# Mutating a minibinder against a bacterial THIF-type NAD/FAD binding fold domain-containing protein

Target sequence: MQKKEEVIRQIEESKELHFAPSAKEYFGISLKKVRAIAQDKRIPVKEIEIAALEKGIIPLRYQRNIGTIGLKGQIKLLRSTVAVVGAGGLGGGAIELLARQGIGHIVIIDSDCFTEENLNRQLMSTEKSLGKYKAIIAAKRVKKINSAVTVTPGIKKITPENAHNLIKKAQVVVDGLDDLPSRFVVEKAARDLGIPFIYGAIAGFSGQLMTIFSKDAGLSSIFGPPGDLSVQGVELEMGNPSATPAMVMAWQVQEVIKIITGVGKPLRNRLLWFDGEEGTTGVIELEKTGNPGRKKEVKEVKDK

Starting binder: MKEKFTEEDLNAIKEAIHLMVFNGYQYIKTAEDLERLRRLKRELNKALRENDVEKAMKVAEEIIELVDRILEER

Structure prediction before any mutation:
């Protein structure tokens, strides 16, 4: 196409010689020049960034990603769609990091407004955002962080009836929820669509996460059958210190990056956990346990 | 009972207790059960740090009983 050839020529004319931290040379392109080409040719910023990367020219904002995921990995992220269900402590932080990493399209699903008790830990919250929709505030934040990222906010409460439609375009679904019944709803929808679901949860200083593919046992391998989904526990009495959700959501974002780029190994049938009071962590292989009968392992130790 | 836990035994206990306690939190309906479970977890961790096998196993059994009741009532 003539227009694509003109865009490539402008990118080549705009590239600059830079040096990586290793002192190796690379060609980069500044955000200012990317945006100028996008405006001049009336092409989305994302498409200019992809075209540059395809020519081995690094948009400077992504330079620090390249050593980990490569040029091809960054292109895959820019071409991907991720749904984040919930924009609170887990989801709000995840949205921030996904935008910074360069996920091409972020779908945000949250029907709540910010309240005062969110201010201690929910990264998207400020005193000025009290009473405003979390999904809208998060979408505005994304646009300020990275103009290449398309963001679709949905002021919707997730239900069994709407979950499929709300997440169907995503390649990965991030769990930003705070209740087990809703997690089972989203997990089922993701499973039916063949989309990986990245479960995460916190309680006080402790947290856990796991990546669930459609063929995996998933949440039931941790919690057993869902039980009475109308009952909500009192885990909020544990408190939600500021750092605990940040620890879980940061790791959830790494799961997204690994899945989309193919770099590394997702936590499939492996539950990563931490106990912040003790400063301990580990990975539990769930295929071997299969149910909530964990006292079986304790009994085995006792009998030795 | 063992005089001292092996590293493998300690890890197995920590994993099992994390699963039971964390999952129990999801179904707890009262503040009293929540505080009891938190206290038992701390007591178990202290016993494990001190390598007090008898105390650790006693507290682990109390945790199992409490979580079993919580799950039955869910």
């Amino acid at each position: 196409m003539q227009k694509k050839e003109e865009v490539i020529r402008q990118i080549e004319e705009s590239k600059e010689l830079h040096f990586a931290p290793s002192a190796k040379e690379y060609f980069g392109i500044s955000l200012k020049k990317v945006r100028a080409i996008a405006q001049d040719k009336r092409i989305p910023v994302k498409e200019i960034e992809i075209a540059a990367l395809e020519k081995g020219i690094i948009p400077l904002r992504y330079q620090r990603n390249i050593g980990t995921i490569g040029l091809k990995g960054q292109i895959k992220l820019l071409r991907s769609t991720v749904a984040v269900v919930g924009a609170g402590g887990l989801g709000g932080g995840a949205i921030e990091l996904l935008a910074r990493q360069g996920i091409g399209h972020i779908v945000i699903i949250d029907s709540d407004c910010f309240t005062e008790e969110n201010l201690n830990r929910q990264l998207m919250s400020t005193e000025k955002s009290l009473g405003k929709y979390k999904a809208i505030i998060a979408a505005k934040r994304v646009k300020k962080i990275n103009s290449a990222v398309t963001v679709t906010p949905g002021i919707k409460k997730i239900t069994p009836e709407n979950a499929h439609n709300l997440i169907k375009k995503a390649q990965v679904v991030v769990d930003g929820l705070d209740d087990l019944p809703s997690r089972f709803v989203v997990e089922k929808a993701a499973r039916d669509l063949g989309i990986p679901f990245i479960y995460g949860a916190i309680a006080g200083f402790s947290g856990q996460l796991m990546t669930i593919f459609s063929k995996d046992a998933g949440l039931s391998s941790i919690f057993g059958p869902p039980g009475d989904l109308s009952v909500q526990g009192v885990e909020l009495e544990m408190g939600n210190p500021s750092a605990t959700p940040a620890m879980v959501m940061a790791w959830q974002v790494q799961e997204v990056i690994k899945i989309i780029t193919g770099v590394g190994k997702p936590l499939r049938n492996r539950l990563l956990w931490f106990d912040g009071e003790e400063g301990t962590t580990g990975v539990i292989e769930l295929e071997k346990t299969g149910n909530p009968g964990r006292k079986k392992e304790v009994k085995e130790v006792k009998d030795k | 009972m063992k005089e001292k836990f092996t590293e493998e035994d300690l890890n197995a206990i920590k994993e099992a207790i994390h699963l039971m306690v964390f999952n129990g939190y999801q179904y707890i309906k009262t503040a009293e059960d929540l505080e009891r479970l938190r206290r038992l977890k701390r007591e178990l961790n202290k016993a494990l740090r001190e390598n007090d096998v008898e105390k650790a196993m006693k507290v682990a059994e109390e945790i199992i009983e409490l979580v079993d009741r919580i799950l039955e009532e869910r």

All structures and binding effects here are computed, so however plausible they look, they are predictions and not measurements.

1. The first trial makes His18Phe and Phe22Leu in the binder's first helix, and predicted affinity falls sharply. In the starting design, His18 hydrogen-bonds to target Gln208 and rests against Trp273, while Phe22 lies across target Ala201, Ile202, Ala203, Ser206, Gly207 and Gln208. Phenylalanine cannot make histidine's hydrogen bond, and leucine offers less flat surface than the ring it replaces. Either loss could matter, but the model cannot place the variant reliably. The starting design remains the running best.

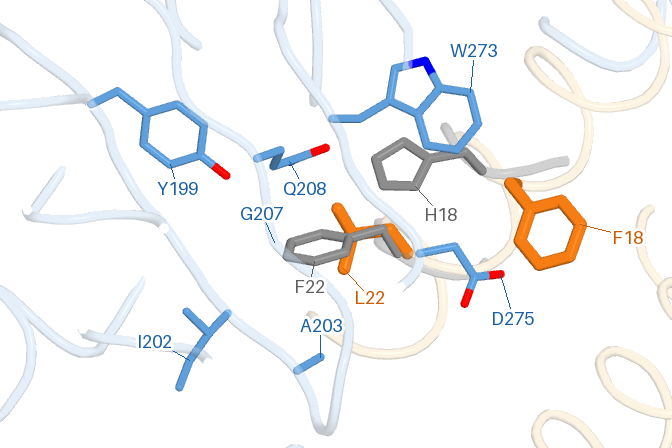
His18Phe and Phe22Leu overlaid on the earlier pose near target Ile202, Gln208 and Trp273, with old side chains gray, new ones orange and target residues blue. Throughout, dashed lines are the polar contacts of just the one model drawn; some don't hold up in repeat predictions, and the text doesn't count them.

2. Lys29Ala, Leu34Ile and Lys41Asn together are predicted to impair binding severely, leaving no dependable bound structure. Binder Lys29, in a loop, only grazes the target. In helix 2, Leu34 sits against target Glu237 and Met238, and Lys41 hydrogen-bonds to target Ser206 and forms a salt bridge with Asp275. Shorter, uncharged asparagine cannot keep that bridge, which makes it a reasonable suspect, though beta-branched isoleucine may also fit the helix less well than leucine.

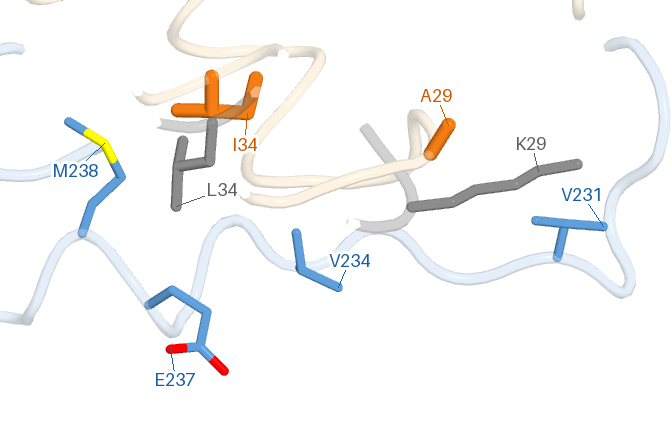
Lys29Ala and Leu34Ile overlaid on the earlier pose, with target Val231, Val234, Glu237 and Met238.

3. With Phe22Thr and Ile28Asn, the binder is far less likely to bind, by the model, and its position on the target becomes uncertain. Small, polar threonine would leave much of the Phe22 site uncovered. Ile28, in the loop after helix 1, touches target Val234 and shares a backbone-to-backbone hydrogen bond with it. Asparagine could in principle keep that bond, so I suspect position 22 more, although the trial does not separate them.

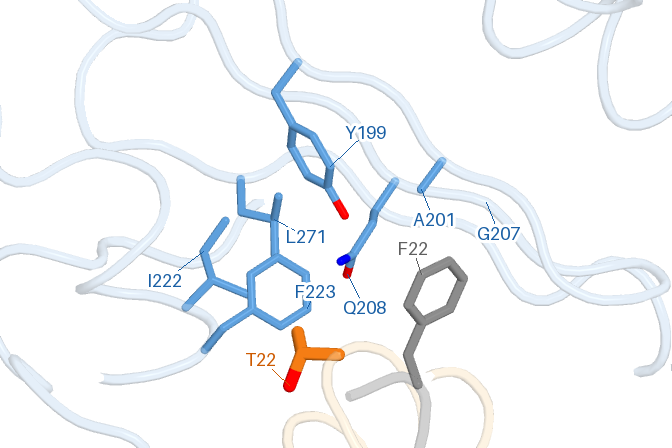
Phe22Thr overlaid on the earlier pose, with target Tyr199, Ala201, Gly207, Gln208 and Phe223.

4. Phe22Ile, Asn23Tyr and Thr30Val are predicted to be very harmful as a set. No trustworthy complex emerges, so only the old contacts can guide us. Binder Asn23 hydrogen-bonds to the backbone of target Ile222 and nestles against Ile222 and Phe223, an arrangement that bulky tyrosine is unlikely to reproduce. Thr30 merely brushes target Val234. Leucine, threonine and isoleucine at 22 have now all accompanied large predicted losses, suggesting that the ring matters, though none is tested alone.

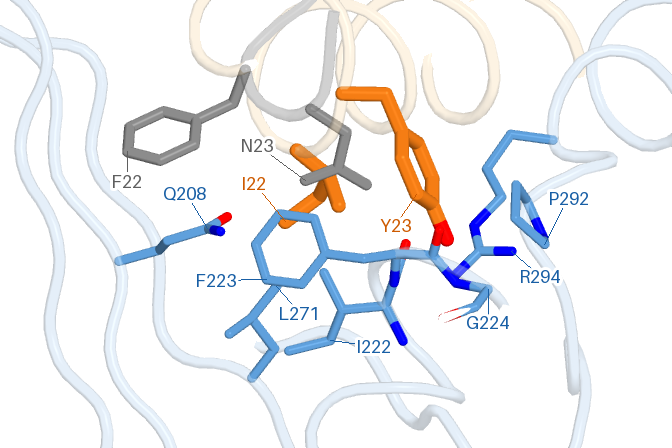
Phe22Ile and Asn23Tyr overlaid on the earlier pose, with target Gln208, Ile222, Phe223 and Arg294.

5. Next come Asn23Glu and Asn45Phe, which are predicted to weaken binding greatly. A charged glutamate lacks the amide hydrogens that asparagine can offer to the backbone of target Ile222. In helix 2, binder Asn45 lies against target Glu278, where a large hydrophobic ring would be a poor neighbour for a carboxylate. Both explanations are inferences, since the model settles on no clear binding mode.

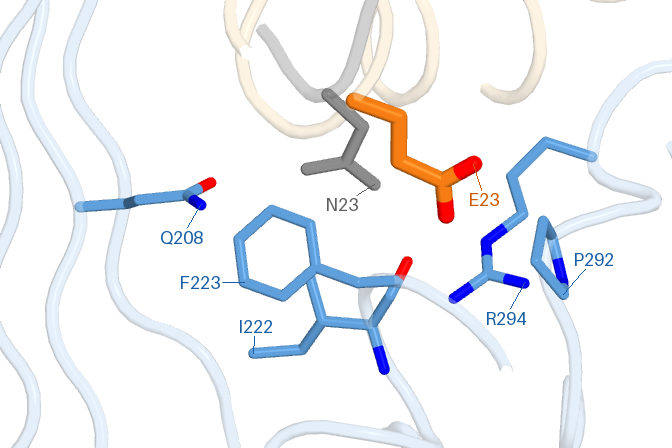
Asn23Glu overlaid on the earlier pose, with target Gln208, Ile222, Phe223 and Arg294.

6. Predicted affinity falls with Asp9Trp and Arg74Phe, though less steeply than in the preceding trials. Binder Asp9, in helix 1, touches target Val301 and forms a salt bridge with Lys304. Arg74, the binder's last residue, hydrogen-bonds to the backbone of target Phe223. Tryptophan has no charge for the bridge and phenylalanine has no side-chain donor for the hydrogen bond. The variant's placement is too uncertain to say whether either ring finds anything in return.

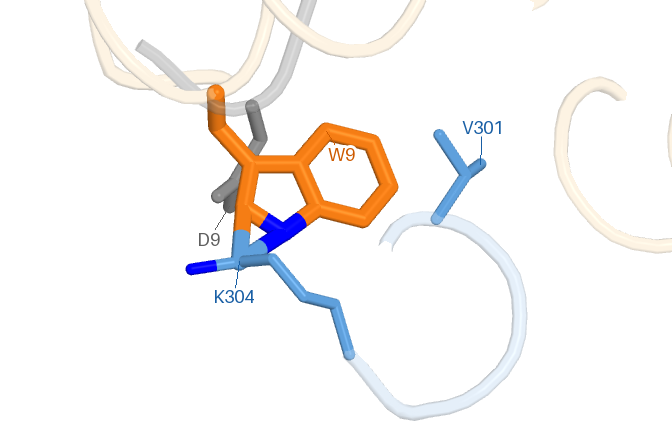
Asp9Trp with target Val301 and Lys304.

7. Ile17Phe and Ile28Ala are predicted to improve binding. Binder Ile17, in helix 1, has no consistent target contact, whereas Phe17 reaches target Val298, a sensible hydrophobic partner. Ala28 only skims target Val234, and the backbone hydrogen bond is not seen in this model. Elsewhere, binder Leu34 gains contact with target Glu235, and binder Asn45 hydrogen-bonds to target Asp275. Binder Phe5 and Asp9 leave target Val301, and binder Ile64 leaves target Lys295. The new ring contact may drive the gain, but the mutations arrive together, and both enter the running best.

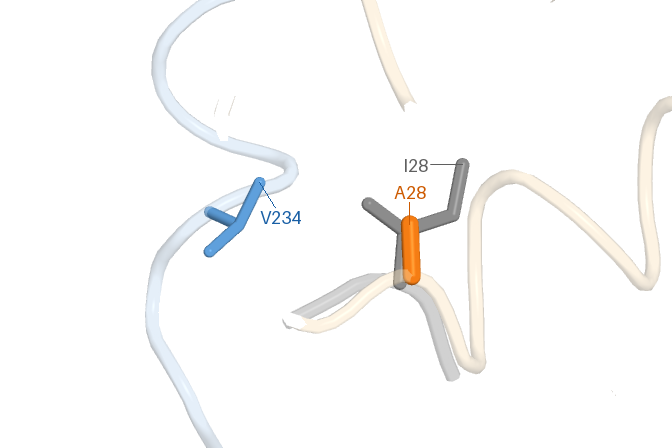
Ile28Ala with target Val234.

8. Asn45Lys and Arg49His, both in helix 2, make the design much less likely to bind, by the model. In the running best, Asn45 hydrogen-bonds to target Asp275 and touches Glu278, while Arg49 forms a salt bridge with that same glutamate. Histidine is shorter and mostly neutral, so it probably cannot maintain the bridge. Lysine looks attractive beside these acids, yet it does not rescue the pair, and there is no reliable structure to show why.

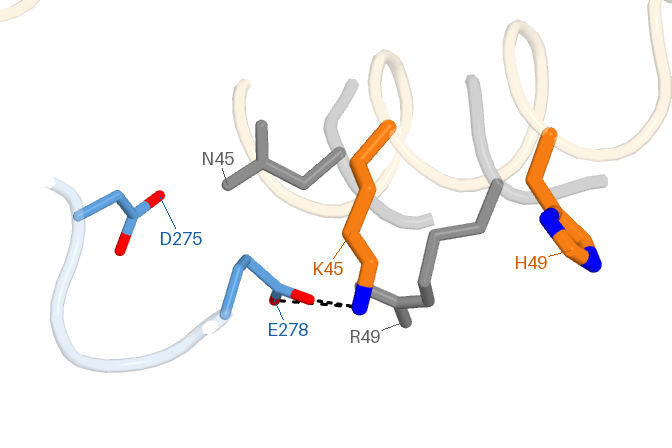
Asn45Lys and Arg49His with target Asp275 and Glu278.

9. Glu15Lys, Ala31Gln and Arg38Lys are predicted to be harmless, with essentially no net change. Binder Glu15 touches target Ile284 but sits near the like charge of Glu297. Lys15 removes that repulsion, keeps Ile284 and adds target Trp273. Gln31 makes firmer contact with target Glu237 than alanine does. Against that, Lys38 stays on target Met238 but loses arginine's hydrogen bonds to the backbone of Glu237 and Met238. Binder Ala28 regains its backbone bond to target Val234, binder Tyr27 picks up target Phe223, and binder Leu34 loses target Glu235. Gains and losses may simply cancel, and the running best is unchanged.

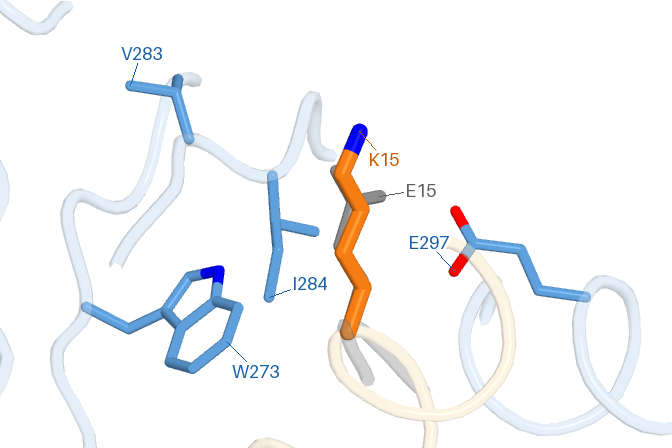
Glu15Lys with target Trp273, Val283, Ile284 and Glu297.

10. The model predicts that Lys29Met, Arg38Phe and Asn45His badly impair binding, and it finds no convincing way to dock the variant. Binder Lys29 has little contact to lose. Phe38 gives up arginine's hydrogen bonds to the target backbone, but so does Lys38 in trial 9, so losing the charge or adding a rigid ring is a likelier problem. His45 brings another larger side chain to the spot beside target Asp275 and Glu278, and may crowd it.

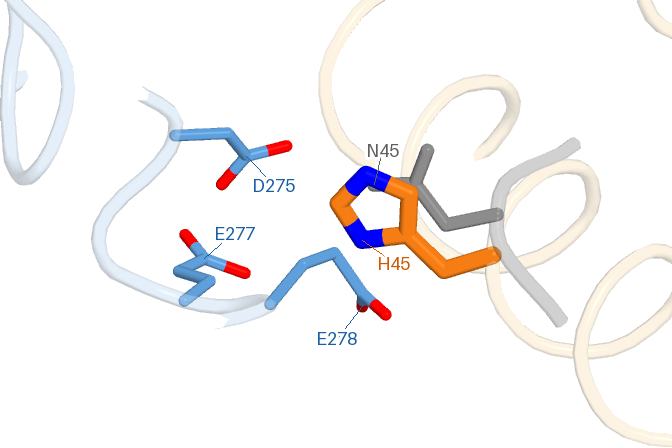
Asn45His overlaid on the earlier pose, with target Asp275, Glu277 and Glu278.

11. Met20Asn and Arg49Ala bring a steep fall in predicted affinity. Binder Met20, in helix 1, rests on target Val298, but the shorter, polar Asn20 only grazes Arg294. Ala49 makes no lasting contact, so the salt bridge to target Glu278 disappears. The damage also spreads: binder His18 loses its hydrogen bond to target Gln208, binder Tyr27 leaves target Leu229, and binder Leu34 leaves target Val234. Removing supports from both helices plausibly loosens the whole fit.

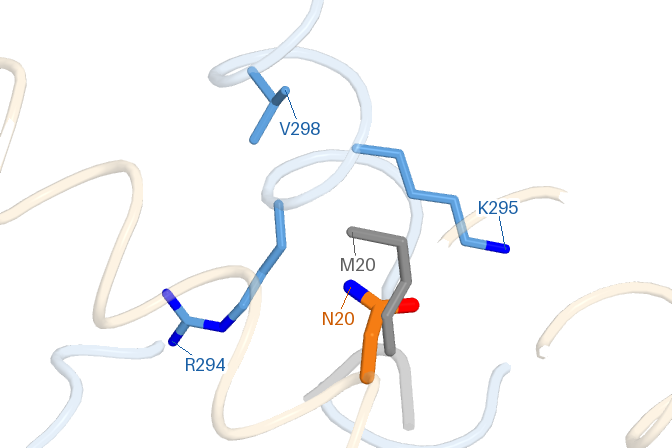
Met20Asn with target Arg294, Lys295 and Val298.

12. With Lys14Arg and Asn45Ser, predicted affinity rises. Binder Lys14, in helix 1, hardly reaches target Trp273, while Arg14 lies against both Trp273 and Thr280. Arginine's flat, charged tip is well suited to an aromatic face. Ser45 keeps contact with target Glu278 and drops the hydrogen bond to Asp275, so that bond appears dispensable. Set beside the phenylalanine, lysine and histidine variants, this hints that position 45 prefers a small residue. Neither mutation can claim the gain alone, and the running best takes both.

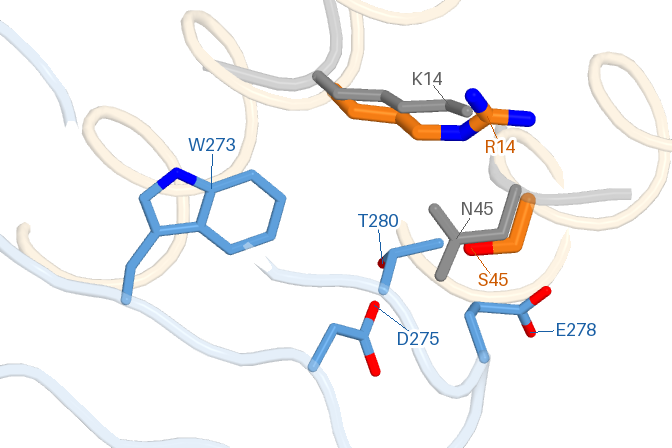
Lys14Arg and Asn45Ser with target Trp273, Asp275, Glu278 and Thr280.

13. Ala31Gly and Arg74Lys are predicted to weaken binding drastically, and the complex can no longer be modelled with confidence. Binder Ala31 scarcely meets target Val234, so contacts explain little there, though glycine could destabilize the start of helix 2. Lys74 keeps the positive charge but may lack the reach or geometry for arginine's hydrogen bond to the backbone of target Phe223.

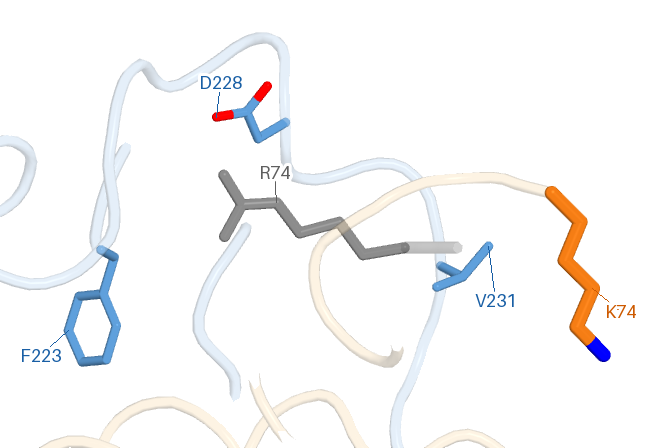
Arg74Lys overlaid on the earlier pose, with target Phe223, Asp228 and Val231.

14. Ala16Leu, Tyr27Phe and Ala31Lys are predicted to be helpful in combination. In helix 1, Leu16 extends to target Glu297 and Val301, where alanine only brushes Glu297. Phe27 stays against target Leu180 and Phe223, while giving up tyrosine's contact with Leu229 and its hydrogen bond to the Phe223 backbone. Lys31 touches target Val234 and Glu237 only lightly. Binder Lys41 gains a salt bridge to target Glu277, and binder Ile13 leaves target Val301. Leucine's added hydrophobic contact is a plausible contributor, but it is not isolated. All three mutations join the running best.

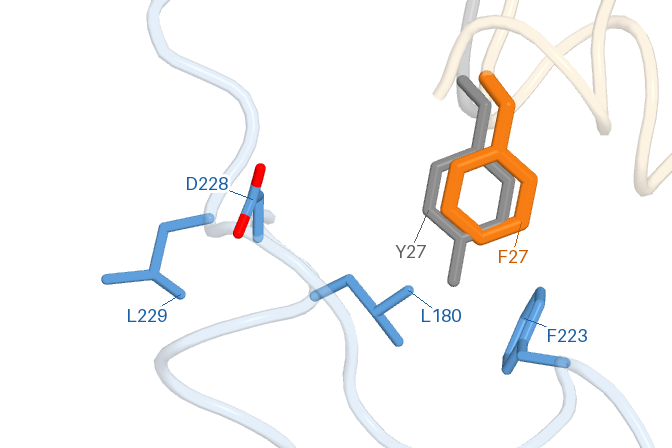
Tyr27Phe with target Leu180, Phe223, Asp228 and Leu229.

15. Leu16Lys, Arg42Ser and Val67Trp leave the design less likely to bind, by the model. Binder Lys16 loses leucine's contacts with target Glu297 and Val301, despite being opposite in charge to the glutamate. Ser42, in helix 2, cannot keep arginine's salt bridge to target Glu277. In helix 3, Val67 just reaches target Arg294, and the larger Trp67 finds no stable partner. Binder Gln26 also slips off target Leu180. Contacts are lost with nothing gained, which probably explains the decline, and these mutations are dropped.

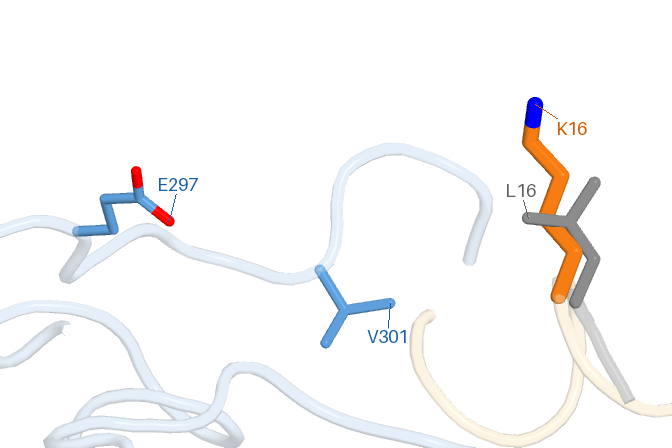
Leu16Lys with target Glu297 and Val301.

The overall best is the design from trial 14, which carries Lys14Arg, Ala16Leu, Ile17Phe, Tyr27Phe, Ile28Ala, Ala31Lys and Asn45Ser. It is predicted to bind far better than the starting design, with a confidently modelled interface.

Final binder: MKEKFTEEDLNAIRELFHLMVFNGYQFAKTKEDLERLRRLKRELSKALRENDVEKAMKVAEEIIELVDRILEER

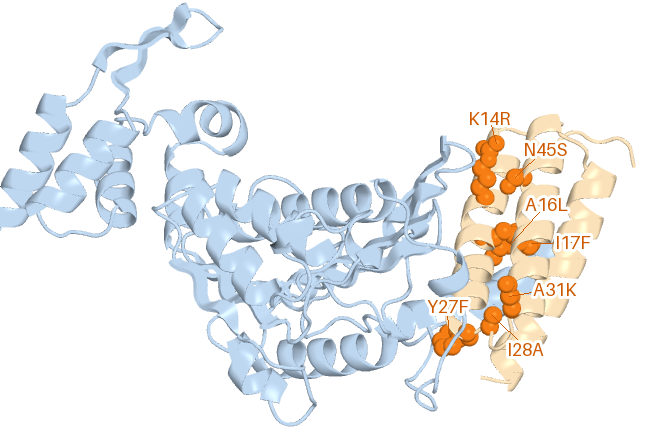
The whole final complex, with the target pale blue, the binder pale orange and the side chains that differ from the start as orange spheres.

So what does this target want? With the caution that every trial changes several residues, the predictions favor a first helix that keeps Phe22 over the target's Ala201 to Gln208 region, His18 bonded to target Gln208 and Asn23 bonded to the target Ile222 backbone. Around that core, they favor Arg14 against target Trp273, hydrophobic residues at 16, 17 and 20 facing the target's Glu297 to Val301 stretch, and an aromatic residue at 27 by target Leu180 and Phe223. Alanine is enough at 28, whose backbone bonds to target Val234 in the final model.

On helix 2, the predictions favor Leu34 and a long basic residue at 38 against target Met238. They also favor Lys41, Arg42 and Arg49 opposite the target's acidic Asp275, Glu277 and Glu278, with a small polar residue at 45, and they keep Arg74 at the binder's end. The changes to avoid, on this modelled evidence, are removing the ring at 22 or the amide at 23, neutralizing the basic residues facing the acidic patch, adding bulk at 45, and putting glycine at 31.